The target was a cupin type-2 domain-containing protein from Chloroflexota, possibly represented by a single domain, and the binder was a nanobody.

Target sequence: MTEHTYLRTHDLAAEHLLIDLGEAVTELHGLVPDSQDRSAVTLVKQGGLSVVLTHLHAGGTLAEHSAPGATTVQVLDGHVRIRVGDDTIEVPAGRLVAFDARVRHSVEALEDSVLLLTLAQAPA

Starting nanobody: QVQLQESGGGLVQPGGSLRLSCAASGRTSNINWMSWFRQAPGKEREFVATAMWLLRLTFYADSVQGRFTVSRDNAKNTVYLQMNSLKPEDTAVYYCAITRQRGIFEDTDYWGQGTQVTVSS

The target site combined an N-terminal loop around Arg8 and His10, a helix bearing Ala24 and Glu27, and strands that placed polar Thr42 and Lys45 among hydrophobic residues such as Val41, Val52 and Leu117. Both chains are numbered sequentially, without an antibody scheme. All structures and outcomes were computed rather than measured, by predicting each complex and scoring its interface.

## Variant 1: Thr99Leu

Thr99Leu, in CDR3, left the prediction essentially unchanged. Threonine had only grazed target Arg8 and His10, and leucine found no consistent partner. The pose shifted, exchanging contacts elsewhere, and the starting design remained the current lead.

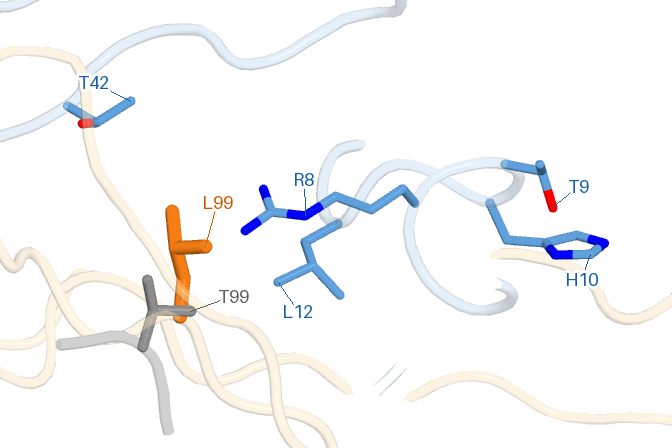
Thr99Leu near target Arg8 and His10, with the old side chain gray, the new one orange and target residues blue. Throughout, dashed lines are the polar contacts of just the one model drawn; the text counts only contacts that most of the models share.

## Variant 2: Ile104Ser

Ile104Ser, also in CDR3, produced a large predicted loss and was discarded. Isoleucine had rested against target Leu62 and His65, whereas the variant could not be placed reliably. A small polar side chain probably could not replace that nonpolar packing.

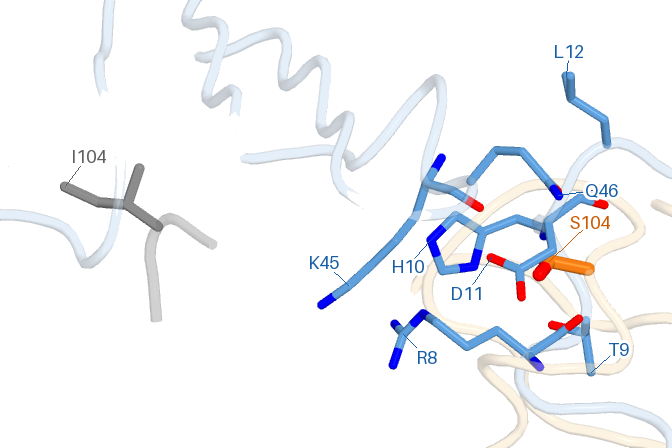
Ile104Ser laid onto the earlier design's pose, with target Arg8, His10 and Lys45.

## Variant 3: Leu57Ala, Ala97Thr, Glu106Tyr

Leu57Ala in CDR2, with Ala97Thr and Glu106Tyr in CDR3, scored about level with the current lead and was not retained. Binder position 57 lost a glancing contact with target Leu43, position 97 gained one with His10, and position 106 traded Lys45 for Tyr6. All three appeared peripheral.

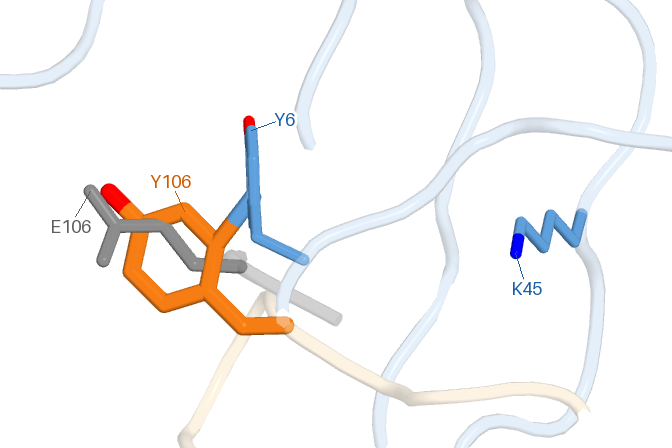
Glu106Tyr with target Tyr6 and Lys45.

## Variant 4: Asp107Leu

The CDR3 mutation Asp107Leu came out ahead in the prediction, giving a new current lead. Aspartate had formed a salt bridge and a backbone hydrogen bond with target Arg8. In a shifted pose, leucine instead lay against Thr9, Thr42 and Lys45, and binder Trp33 gained packing with the latter two. Covering the nonpolar parts of these side chains may have outweighed the lost polar bonds.

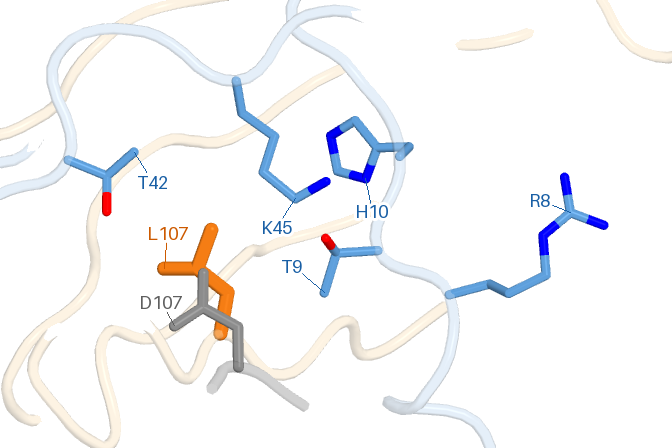
Asp107Leu with target Arg8, Thr9, Thr42 and Lys45.

## Variant 5: Asn32Gln, Leu54Asn, Gln101Met

With Asn32Gln, Leu54Asn and Gln101Met, one in each CDR, the modelled interface deteriorated, and the variant was dropped. Binder Gln32 gained hydrogen bonds to target Thr42, while position 101 lost its own. Binder Leu54 had covered target Glu27, Leu28, Leu31 and Val41, but asparagine kept only Leu31. A polar group on this largely hydrophobic patch was a plausible, though unisolated, cause.

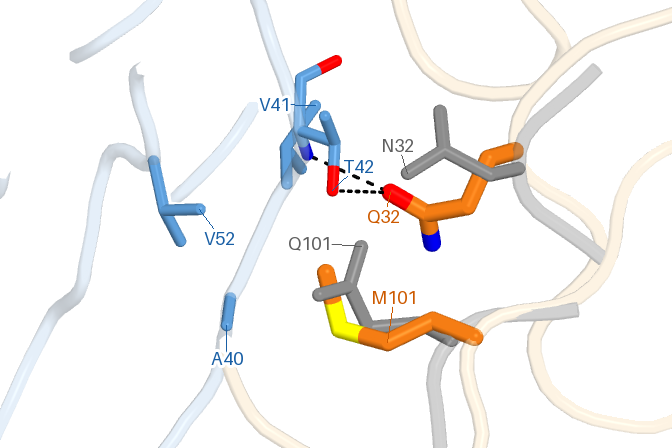
Gln101Met and Asn32Gln with target Ala40, Val41, Thr42 and Val52.

## Variant 6: Trp33His, Phe105Thr, Tyr110Asn

Combining Trp33His in CDR1 with Phe105Thr and Tyr110Asn in CDR3 was inferior by the score, so none was kept. Binder Phe105 had spanned target Ser50, Val52 and Leu117 to Leu119, a surface suited to a broad nonpolar ring, whereas threonine merely brushed Thr42. Binder position 33 lost all steady contacts, and position 110 left target Glu3. Any of these losses could have contributed.

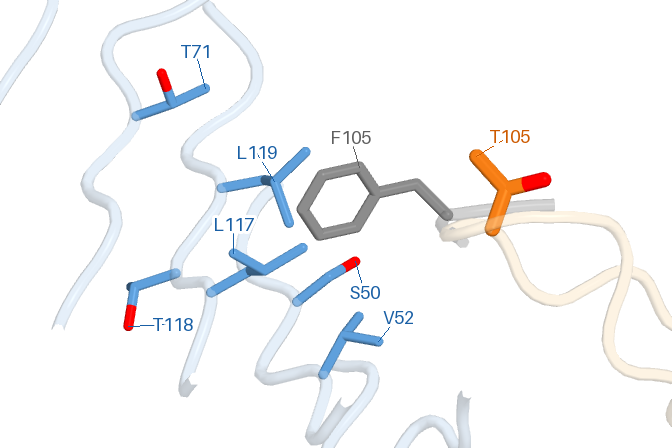
Phe105Thr with target Ser50, Val52, Leu117 and Leu119.

## Variant 7: Trp33Ala

Trp33Ala alone made no appreciable difference to the score, and the current lead stood. The CDR1 tryptophan had contacted target His10, Leu12, Thr42 and Lys45, none of which alanine held. The shifted pose may have compensated, as binder Asn32 and Arg56 gained hydrogen bonds to target Thr42 and Glu27, respectively. This tolerance suggested that the preceding loss owed more to position 105 or 110.

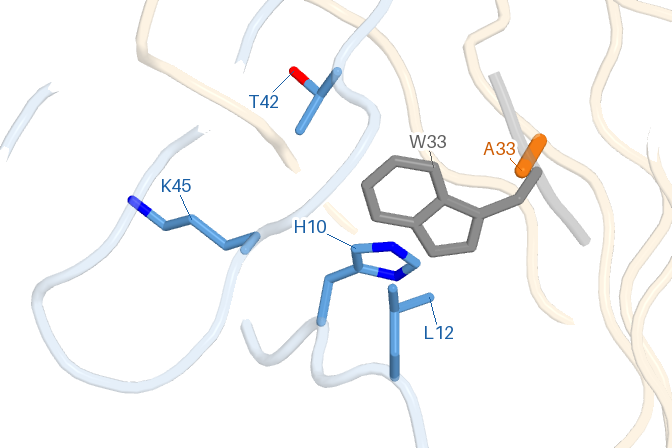
Trp33Ala with target His10, Leu12, Thr42 and Lys45.

## Variant 8: Phe59Ile, Thr99Ile, Leu107Phe

Phe59Ile in CDR2, with Thr99Ile and Leu107Phe in CDR3, fell far behind in the prediction and was set aside. Binder Ile59 kept target Leu17 but lost Ala14, Ile99 settled against His10, and Phe107 kept Thr42 and Lys45 but lost Thr9. Added CDR3 bulk may have forced the accompanying pose shift, but these modest contact changes did not explain so large a loss.

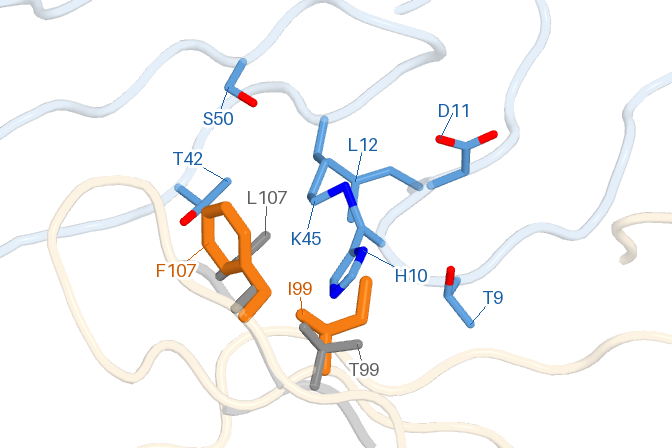
Leu107Phe and Thr99Ile with target Thr9, His10, Thr42 and Lys45.

## Variant 9: Asp109Glu

Asp109Glu, in CDR3, was expected to hurt binding and was not adopted. Glutamate preserved the packing with target Thr9 and His10 and the hydrogen bond to the His10 backbone, but lost the bond to its side chain. Since the charge was unchanged, the extra methylene probably fitted this loop less well.

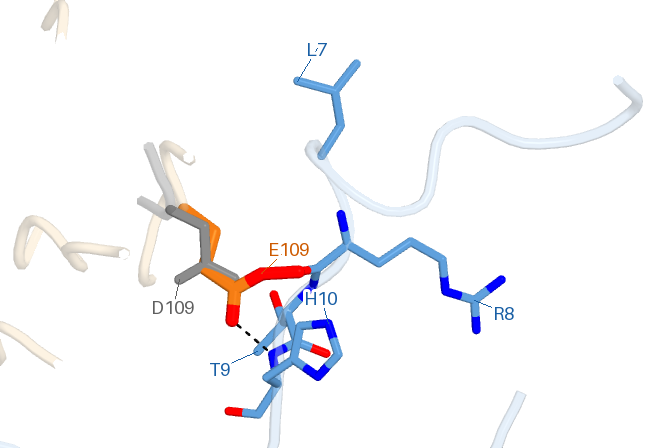
Asp109Glu with target Leu7 through His10.

## Variant 10: Ser35Tyr, Gln101Tyr, Leu107Lys

A large predicted loss followed Ser35Tyr in CDR1 with Gln101Tyr and Leu107Lys in CDR3, leaving the current lead in place. No dependable pose emerged. Binder Ser35 and Gln101 had hydrogen-bonded to target His10 and Thr42, respectively, where tyrosines may have been too bulky. The new lysine might also have been repelled by target Lys45.

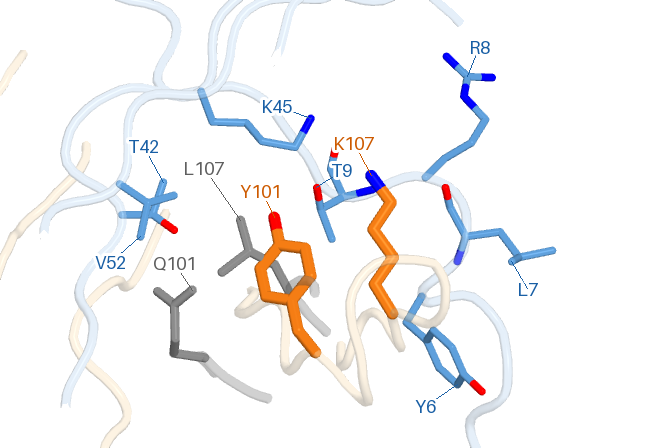
Gln101Tyr and Leu107Lys laid onto the earlier design's pose, with target Thr9, Thr42, Lys45 and Val52.

## Variant 11: Leu57Ser

The CDR2 mutation Leu57Ser was neutral in the prediction and was not carried forward. Leucine had skimmed target Leu18 and Ile19, and serine still skimmed Leu18. As with the earlier alanine, there seemed to be little packing to lose.

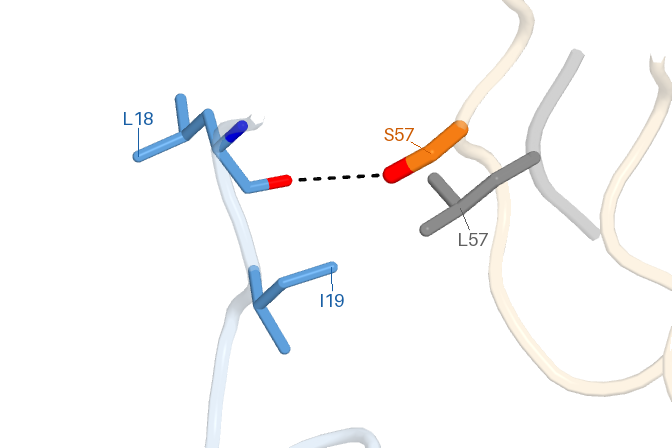
Leu57Ser with target Leu18 and Ile19.

## Variant 12: Met52Phe, Phe59Val, Gln101Met

With Met52Phe and Phe59Val in CDR2 and Gln101Met in CDR3, the modelled interface improved, and this variant became the current lead. Binder Phe52 lay against target Val41 and Leu43, replacing marginal contacts, while Val59 largely withdrew from Ala14 and Leu17. Binder Met101 stayed on target Ala40 and Val41 without glutamine's hydrogen bonds to Thr42, whose backbone now bonded to binder Asn32. Better hydrophobic coverage of the strand was a possible explanation, although no mutation could be credited alone.

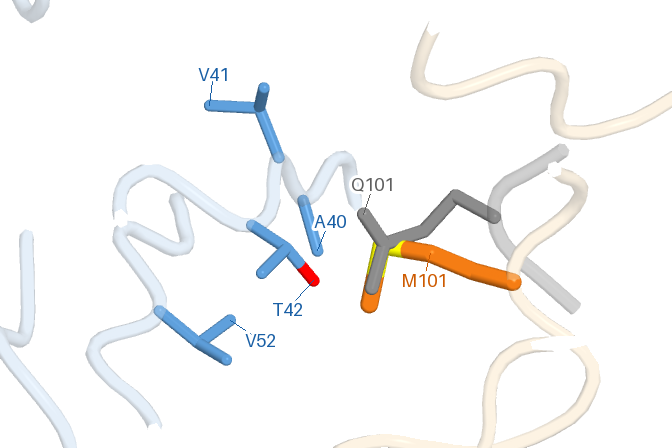
Gln101Met with target Ala40, Val41, Thr42 and Val52.

## Variant 13: Asn32Gln, Thr99Leu, Leu107Glu

Asn32Gln in CDR1, with Thr99Leu and Leu107Glu in CDR3, was superior by the score and replaced the current lead. In a shifted pose, binder Gln32 added a hydrogen bond to the target Thr42 side chain, and position 99 exchanged a bond to His10 for packing against Lys45. Where leucine had offered only packing, binder Glu107 hydrogen-bonded to target Thr42 and formed a salt bridge with Lys45. This polar complementarity probably helped, though the contributions were not separated.

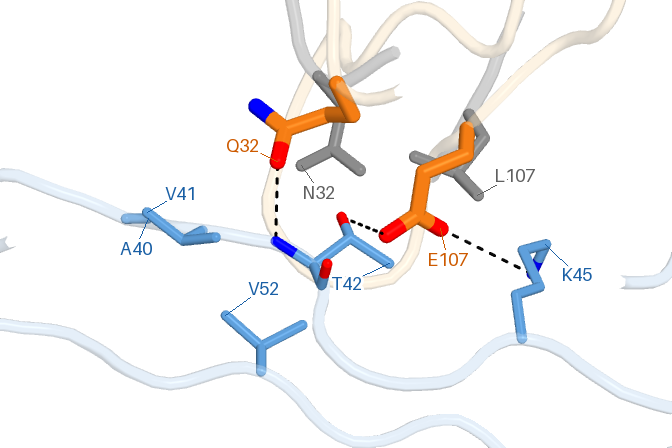
Asn32Gln and Leu107Glu with target Val41, Thr42 and Lys45.

## Variant 14: Leu99Trp, Met101Phe, Asp109Leu

The CDR3 mutations Leu99Trp, Met101Phe and Asp109Leu together came out far behind in the prediction and were rejected. Binder Trp99 remained on target Lys45, while Phe101 kept Ala40 but lost Val52. Binder Leu109 gave up aspartate's hold on target Thr9 and His10 and only grazed His4. Both the lost polar anchor and aromatic crowding may have mattered.

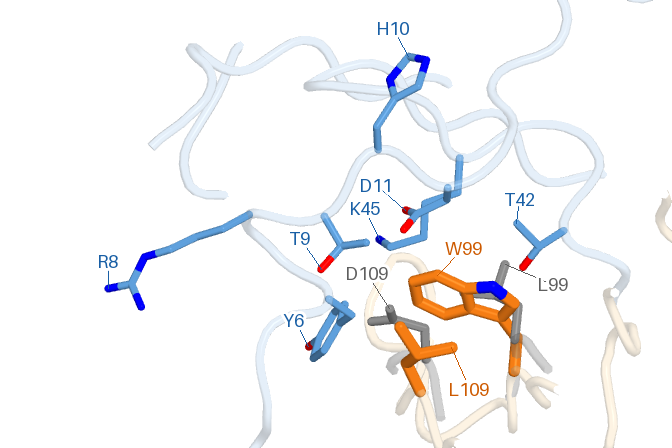
Asp109Leu and Leu99Trp with target Thr9, His10 and Lys45.

## Variant 15: Phe52Glu

Phe52Glu, in CDR2, was expected to hurt binding severely and was not kept. Phenylalanine had rested on target Leu43, and with glutamate no credible pose was found. The likely reason was the cost of burying a charge against a hydrophobic surface.

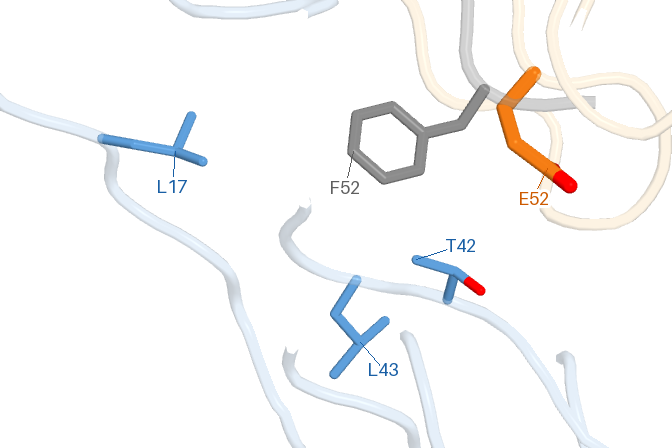
Phe52Glu with target Leu17, Thr42 and Leu43.

## The resulting design and the target's preferences

Variant 13 was the best design overall, far ahead of the start in the prediction, with an interface modelled at moderate confidence. It carried Asn32Gln, Met52Phe, Phe59Val, Thr99Leu, Gln101Met and Asp107Glu, the last by way of leucine.

Final nanobody: QVQLQESGGGLVQPGGSLRLSCAASGRTSNIQWMSWFRQAPGKEREFVATAFWLLRLTVYADSVQGRFTVSRDNAKNTVYLQMNSLKPEDTAVYYCAILRMRGIFEETDYWGQGTQVTVSS

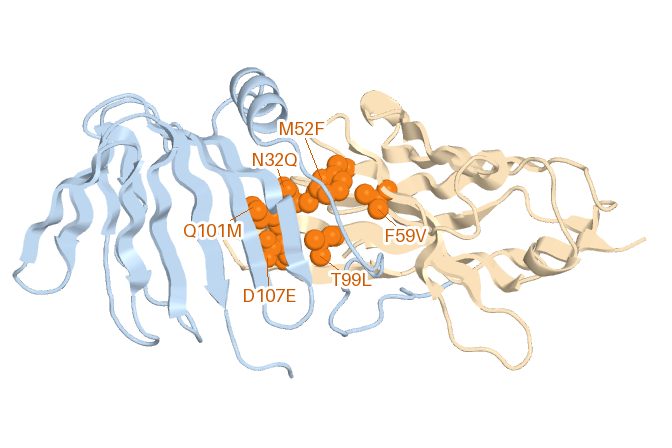
The final complex, with the target pale blue, the binder pale orange and side chains that differ from the start as orange spheres.

The predictions favored hydrophobic coverage of the target strands and their surroundings. Single mutations supported sizeable nonpolar side chains at binder positions 52 and 104, while the case for Leu54, Met101 and Phe105 rested on contacts and combined variants. They also favored well-placed polar partners: a short aspartate at binder position 109 for target His10 and, as part of one combination, glutamine at 32 for Thr42 and glutamate at 107 for Thr42 and Lys45. Leucine at 107 likewise outscored the original aspartate. Binder position 57 tolerated small residues, and Trp33 proved replaceable by alanine when tested, despite its many contacts.

The clearest binder substitutions to avoid were serine at 104, and glutamate at 52 or 109. Less certainly, since they occurred only in combinations, the predictions disfavored small polar residues at 54 and 105, aromatic rings at 99, 101 and 107, leucine at 109, and a positive charge facing target Lys45.